Q: The target is ribosomal RNA small subunit methyltransferase G from Desulfovibrionaceae, possibly just one domain of it, and the binder is a 91-residue minibinder.

Target: MAEININAADILGAASKAGRKLKDNTAQDEGFKAATDQARVLAYYLTLLVKWNKSMNLVGPQGWEQVFHSLIIDSLHLADFLDSLELPSNPVTLDLGAGAGLPGIPLRALWQAGDYRLVESREKRCIFMRTALRMMKLPRTDVFQGRAEKIPSETLPADLILSKAFMPWKELLEFVKPMLAEQGRIVILSNDPAPSEQDLDGPGYELEDSMQYKAGDKTHYFWCLRRM

Starting design: MTDREMARYYLKKLAKDHPKIAYLVKVALMIYDRSSGGEGDNPEYKKEDQKNIKKGLKYAMKFQNENPNSKNDDLMDGVAFIIFIMMLFAD

Predicted starting complex, target first:
Amino acid sequence: MAEININAADILGAASKAGRKLKDNTAQDEGFKAATDQARVLAYYLTLLVKWNKSMNLVGPQGWEQVFHSLIIDSLHLADFLDSLELPSNPVTLDLGAGAGLPGIPLRALWQAGDYRLVESREKRCIFMRTALRMMKLPRTDVFQGRAEKIPSETLPADLILSKAFMPWKELLEFVKPMLAEQGRIVILSNDPAPSEQDLDGPGYELEDSMQYKAGDKTHYFWCLRRM
Amino acid sequence: MTDREMARYYLKKLAKDHPKIAYLVKVALMIYDRSSGGEGDNPEYKKEDQKNIKKGLKYAMKFQNENPNSKNDDLMDGVAFIIFIMMLFAD
Repeated sequence: MAEININAADILGAASKAGRKLKDNTAQDEGFKAATDQARVLAYYLTLLVKWNKSMNLVGPQGWEQVFHSLIIDSLHLADFLDSLELPSNPVTLDLGAGAGLPGIPLRALWQAGDYRLVESREKRCIFMRTALRMMKLPRTDVFQGRAEKIPSETLPADLILSKAFMPWKELLEFVKPMLAEQGRIVILSNDPAPSEQDLDGPGYELEDSMQYKAGDKTHYFWCLRRM
Repeated sequence: MTDREMARYYLKKLAKDHPKIAYLVKVALMIYDRSSGGEGDNPEYKKEDQKNIKKGLKYAMKFQNENPNSKNDDLMDGVAFIIFIMMLFAD
């Protein structure tokens, strides 16, 4: 039986090939902030994902390198983007429609601020994510299995909401408004540029920041919207 | 101690500490030992091992799903490790 032997060096090499570096934190405290520890846990996630994908169709790409360069790379960009925002030091984050945990679980290997809850209603996706989280030992990260409407009110409000392909953005903005803290942000991962300020004024949001990057032939966008 | 020896020690301790999952540990040890020793290439053992893996995965996934908020980290880490092993050896 062939073993998938993805290790920390493979992850570091793949990141370097994409022009990215995982950053060491020289002010090392508790936890795993070193690039090699980040790479090690990403290797665990990627190993599990590739194996489960054979029977569960969690993602389109089949090889670990293609999965890294088409999917995991988004989490590297997102970690940098979130670091550029002036979030609270211990934010409460919700990841709506988390799926197999992309980009959220690889993101948590790179960005471990606050409490992070992956929200997903599909049972097999939740089992996969919980298994991955336990193998990776990610701090303050859990899965809520259920519809987003059923998130317990004691875990609200959220300082940050992340969404990738969860629902159309106009509906999403109305849906999450009562869930957001006064200075809360929603970051939307999209294939489209951010909406105009005119389109955001009606729902009561303003565009705080955005970025884009090339992922193969596609352009990916992040929109950070702040509730007014 | 080798990675294999450490894994076996961990699994045996897990069964001792958590009798409720002793069956899962037994399946993991049998599949782990047999597959890593080349016996997994035997058609008869390979068929039986795959049946045991599939049955064990169903049991372990049900156990995890029924305990989503458990704070018994040693138990649930063990269940996750067993799922990981079984997935590695699944066809």

How does this design sit on the target?

A: The structures and binding outcomes discussed here all come from a prediction model, not from measurement. The binder docks through helices 3 and 4. On helix 3, Met61 rests against target Trp52 and Ile127, while Gln64 and Asn65 hydrogen-bond to target Thr131 and Glu123, respectively.

On helix 4, Asp73, Met76 and Asp77 gather around target Arg134. Further along, Ala80, Phe81, Ile83, Phe84 and Met87 cover a largely nonpolar patch that includes target Leu48, Trp52, Thr131 and Met135. Each mutant is compared with the template, meaning the best design so far.

Q: What does L88E do?

A: Binder Leu88, late in helix 4, has a backbone hydrogen bond to target Lys51. The mutation is predicted to diminish binding, so the starting design remains the template. The mutant cannot be placed reliably on the target. Glutamate might seem a natural partner for lysine, but the original bond involves the backbone, and a charged side chain may be costly so near the nonpolar patch.

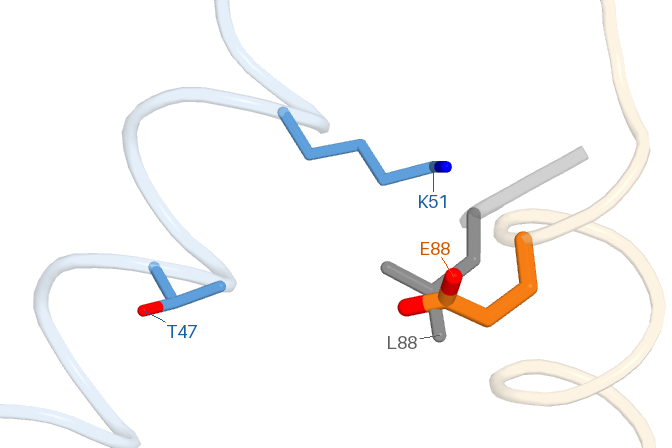
L88E is shown near target Thr47 and Lys51, with the old side chain in gray, the new one in orange and target residues in blue. Only one of the repeated predictions is pictured each time, with dashes for its possible hydrogen bonds; only those that persist from model to model count as bonds in the text.

Q: What about P68A together with F84Y?

A: Binder Pro68, in a loop, only grazes target Arg130, while Phe84 on helix 4 lies against target Thr47, Leu48 and Met135. The modelled interface improves greatly, and this mutant becomes the template. Ala68 now settles against Arg130, and Tyr84 keeps the contacts with Leu48 and Met135. Removing proline may let the loop relax, and tyrosine preserves the aromatic ring while adding a polar tip. The mutations come together, so neither can take the credit alone.

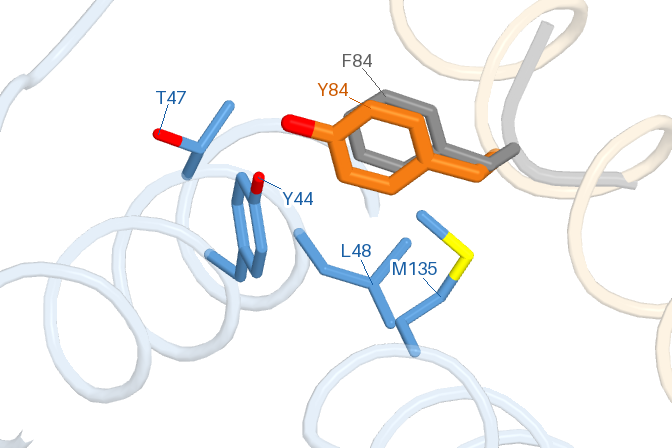
F84Y is shown with target Tyr44, Thr47, Leu48 and Met135.

Q: How do M76E and F89K fare as a pair?

A: Both are on binder helix 4, where Met76 leans on target Arg134 and Phe89 on target Met1. The pair is predicted to be harmless but brings no clear gain, and it is not carried forward. Glu76 stays against Arg134 and adds a salt bridge, while Lys89 merely brushes target Glu3. Elsewhere, binder Asn65 gains a hydrogen bond to target Arg130, and binder Leu88 loses its backbone bond to target Lys51. These gains and losses may cancel.

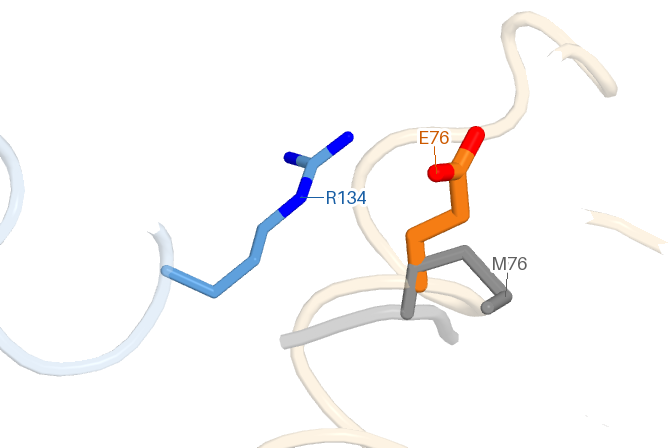
M76E is shown beside target Arg134.

Q: And L11E?

A: Leu11 sits on binder helix 1 and has no lasting contact with the target. The mutant outperforms the template in silico and replaces it, so L11E joins P68A and F84Y. Glu11 makes no lasting contact either, although binder Phe89 now rests on target Glu3. The effect may be indirect, through helix packing or overall charge, but contacts at position 11 do not explain it.

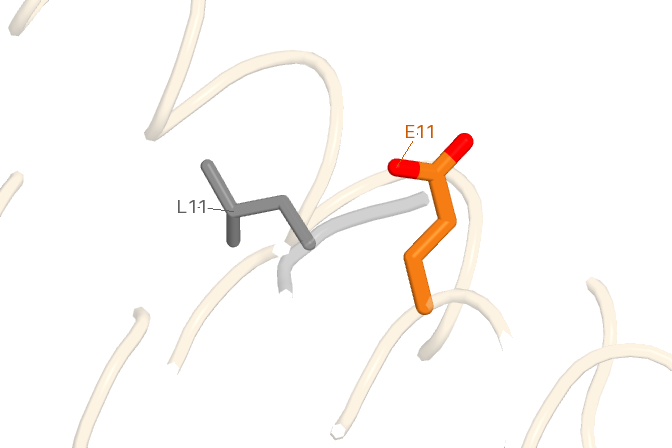
L11E is shown, with no target residue near enough to draw.

Q: What happens with D77P and L88F?

A: Binder Asp77 forms salt bridges with target Arg134 and Lys137. In this template, Leu88 only skims target Glu3, Ile4, Thr47 and Lys51. The mutant is far inferior by the score and is set aside, with no dependable docking arrangement. Proline removes the negative charge and tends to disrupt a helix, which is a plausible cause, though the bulkier Phe88 may contribute too.

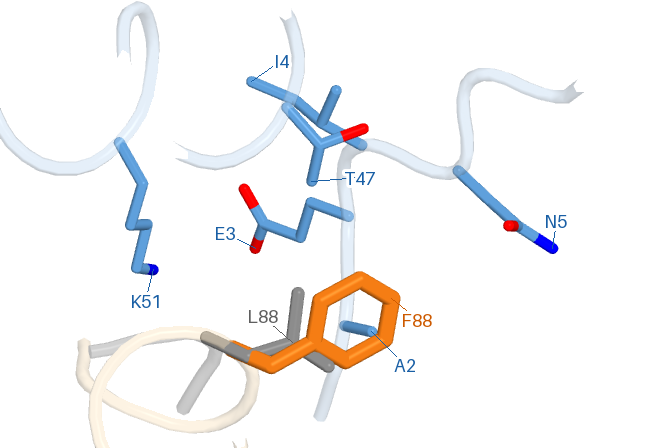
L88F is shown with target Ala2, Glu3, Ile4, Asn5, Thr47 and Lys51.

Q: What comes of combining A80I with F89I?

A: Binder Ala80, midway along helix 4, nestles against target Thr131 and Arg134, and Phe89 touches target Glu3. The combination is predicted to be very harmful, and the template stands. How this mutant would sit is uncertain. Since position 89 takes lysine in an earlier pair without evident cost, suspicion falls on Ile80, whose branched side chain may not fit where a methyl group does. The pair cannot establish that, however.

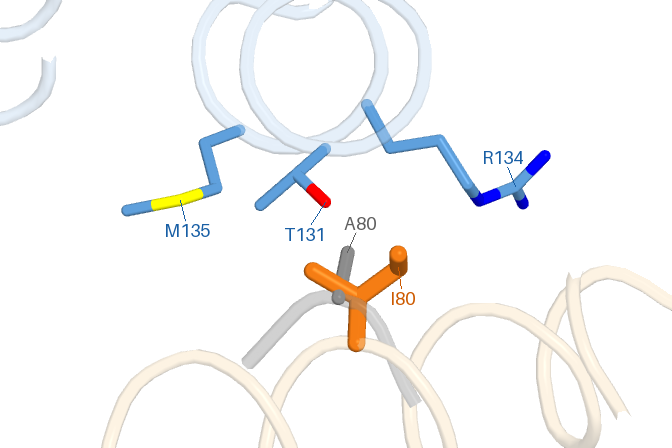
A80I is shown among target Thr131, Arg134 and Met135.

Q: What is the result for R8I?

A: Binder Arg8, on helix 1, does not engage the target consistently. The mutant performs about the same in silico and is not kept. Ile8 also stays out of the interface, which may be why trading a charge for a nonpolar group matters little here.

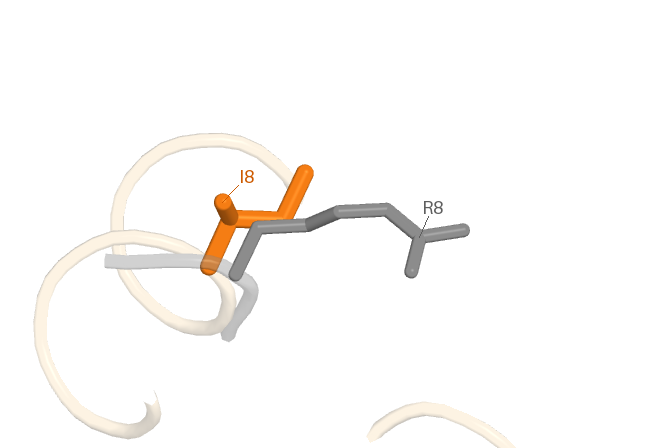
R8I is shown, with the target too distant to appear.

Q: How about Q64N with Y84M?

A: Binder Gln64 lies against target Ile127 and hydrogen-bonds to Thr131. Binder Tyr84 by now contacts target Tyr44 as well as Leu48 and Met135. The modelled interface deteriorates sharply, so the template is unchanged. No trustworthy placement emerges for the mutant. Asparagine is a carbon shorter than glutamine and may fall short of Thr131, while methionine lacks the broad face of a ring. Either loss, or both, could be responsible.

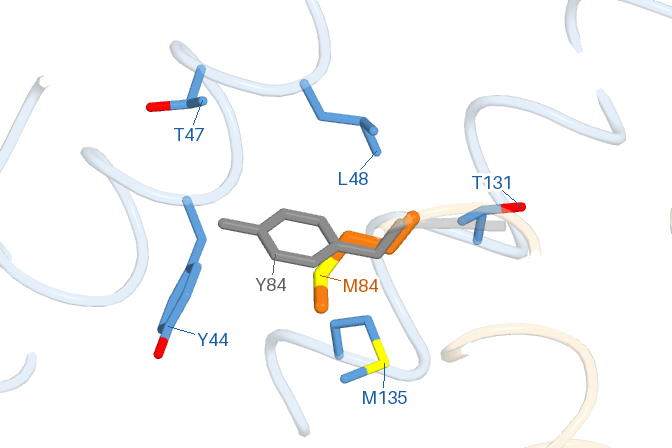
Y84M is shown with target Tyr44, Thr47, Leu48, Thr131 and Met135.

Q: And Q64W with N65I?

A: These neighbors on binder helix 3 both touch target Ile127. Gln64 supplies the hydrogen bond to target Thr131, and Asn65 both contacts and hydrogen-bonds to target Glu123. The pair is predicted to diminish binding greatly and is dropped. The docking is too uncertain to read new contacts from. Both amides are gone, so the target's polar groups may be left without partners, and tryptophan may also crowd the site.

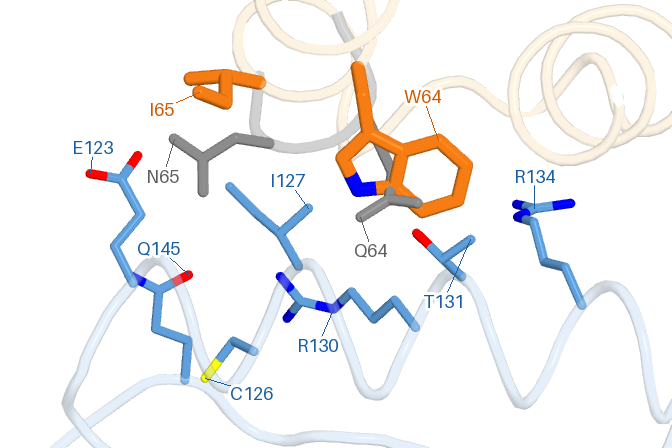
Q64W and N65I are shown with target Glu123, Cys126, Ile127, Arg130, Thr131, Arg134 and Gln145.

Q: What does F89Y do?

A: Binder Phe89, at the end of helix 4, rests on target Glu3. The mutant is roughly level by the score, and the template keeps phenylalanine. Tyr89 rests on the same residue, suggesting that the ring does the same job and the added hydroxyl offers little.

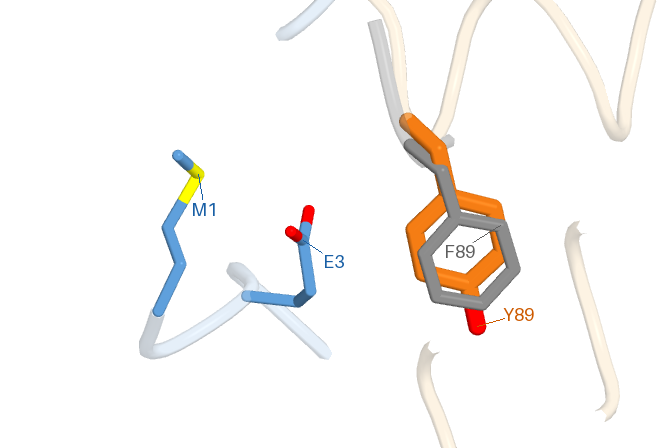
F89Y is shown near target Met1 and Glu3.

Q: What about Y10T and D77W together?

A: Tyr10 on binder helix 1 makes glancing contact with target Lys137, and Asp77 pairs its charge with that lysine and target Arg134. The mutant underperforms badly in silico, so neither mutation is retained. It has no well-defined position on the target. Tryptophan cannot form the salt bridges and adds considerable bulk, while losing Tyr10 could separately disturb the binder's fold.

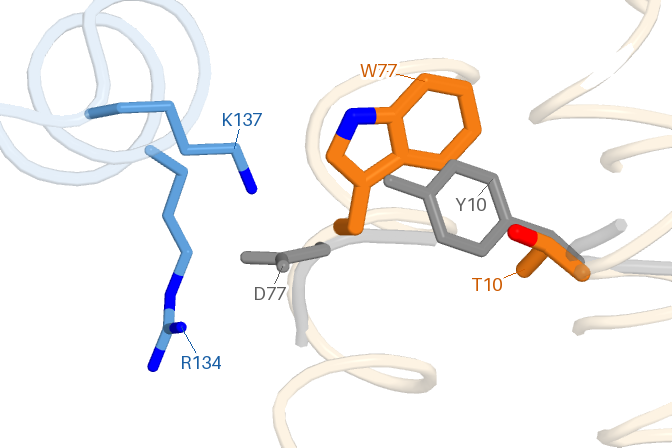
D77W and Y10T are shown near target Arg134 and Lys137, with the mutant laid onto the template's pose.

Q: How does D77Y fare alone?

A: It replaces the same binder aspartate, the partner of target Arg134 and Lys137. The mutation is predicted to be harmful, and the template stays. Tyr77 lies against both residues, but the salt bridges are gone. This single change suggests that contact alone does not substitute for negative charge here, which also fits the proline and tryptophan mutants.

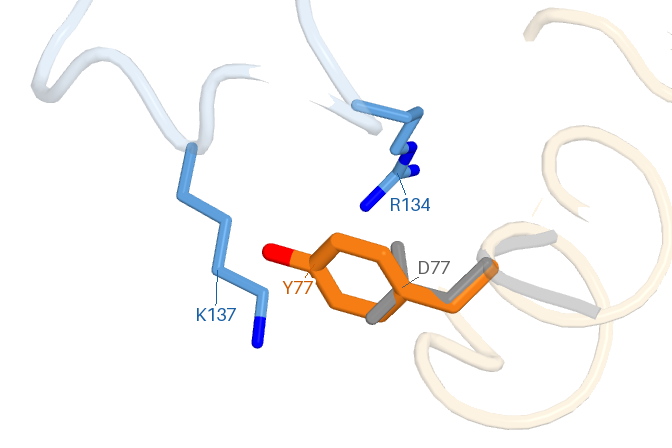
D77Y is shown with target Arg134 and Lys137.

Q: What happens with I83Y?

A: Ile83 on binder helix 4 fits against target Trp52 and Thr131. The mutant is greatly inferior by the score and is discarded. The prediction settles on no reliable complex. A likely reading is that this spot suits a compact nonpolar side chain and cannot house a long ring ending in a hydroxyl.

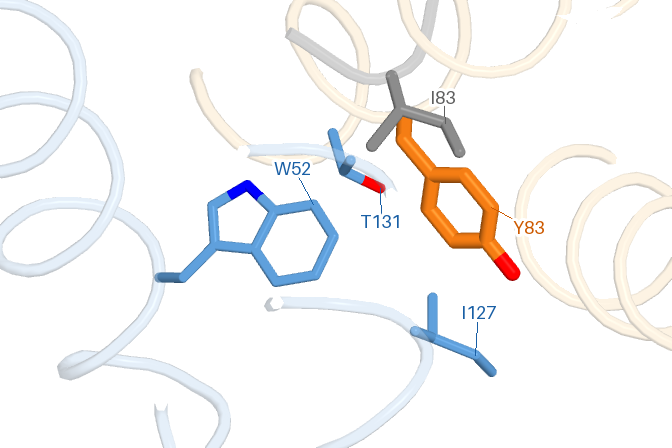
I83Y is shown with target Trp52, Ile127 and Thr131.

Q: And S35E?

A: Ser35, on binder helix 2, has no persistent target contact. Predicted binding is essentially unchanged, and the mutation is not adopted. Glu35 likewise stays clear of the target. Binder Phe89 loses its contact with target Glu3, hinting that this contact carries little weight.

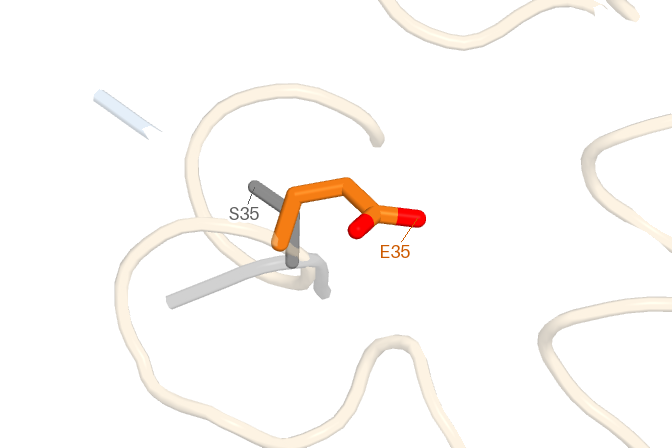
S35E is shown, with no target residue within drawing range.

Q: What does M76Y do?

A: Binder Met76 lies along target Arg134. The modelled interface deteriorates severely, and the template keeps methionine. Tyr76 still lies along Arg134, so the contacts do not account for the drop. Since glutamate is tolerated here alongside F89K, the position may suit a slender, flexible side chain better than a rigid ring.

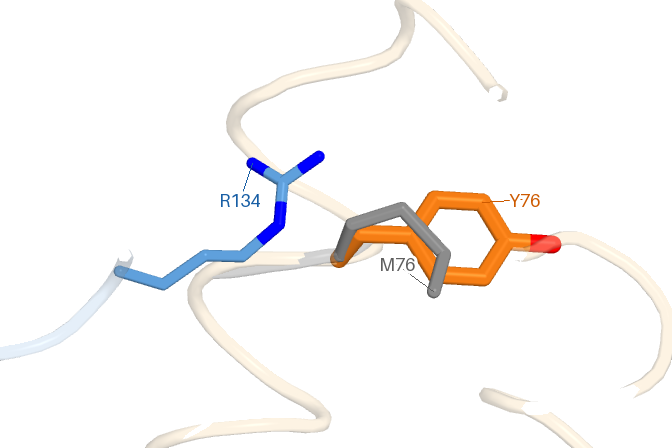
M76Y is shown next to target Arg134.

Q: Which design comes out best overall?

A: The one carrying L11E, P68A and F84Y. Together these mutations are predicted to boost binding greatly over the start, and the interface is modelled with confidence.

Final design: MTDREMARYYEKKLAKDHPKIAYLVKVALMIYDRSSGGEGDNPEYKKEDQKNIKKGLKYAMKFQNENANSKNDDLMDGVAFIIYIMMLFAD

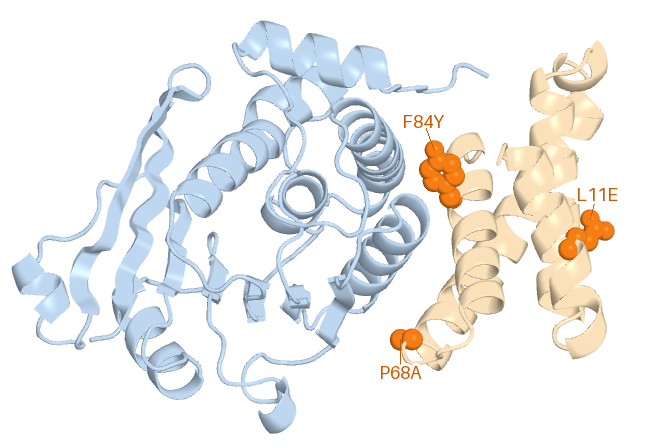
The whole final complex is shown with the target in pale blue, the binder in pale orange and the side chains that differ from the start as orange spheres.

Q: So what does this target want from a binder?

A: The predictions favor a helix 4 with an acidic stretch followed by a nonpolar one. Binder Asp73 and Asp77 meet target Arg134, with Asp77 also reaching Lys137, and a flexible side chain suits position 76. Then a small Ala80, a compact Ile83, an aromatic Tyr84 and Met87 cover the patch around target Leu48, Trp52, Thr131 and Met135.

On helix 3, they favor keeping the amides of Gln64 and Asn65 for target Thr131 and Glu123, beside the nonpolar binder Met61. Binder Ala68 and Tyr84 are favored as a pair, and Glu11 for reasons that remain unclear. Binder positions 8, 35 and 89 appear more permissive.

The predictions argue against tyrosine at binder position 76 or 83, loss of the charge at 77 and glutamate at 88. On the weaker evidence of paired mutations, they also discourage proline within helix 4, extra bulk at 80 and loss of the ring at 84.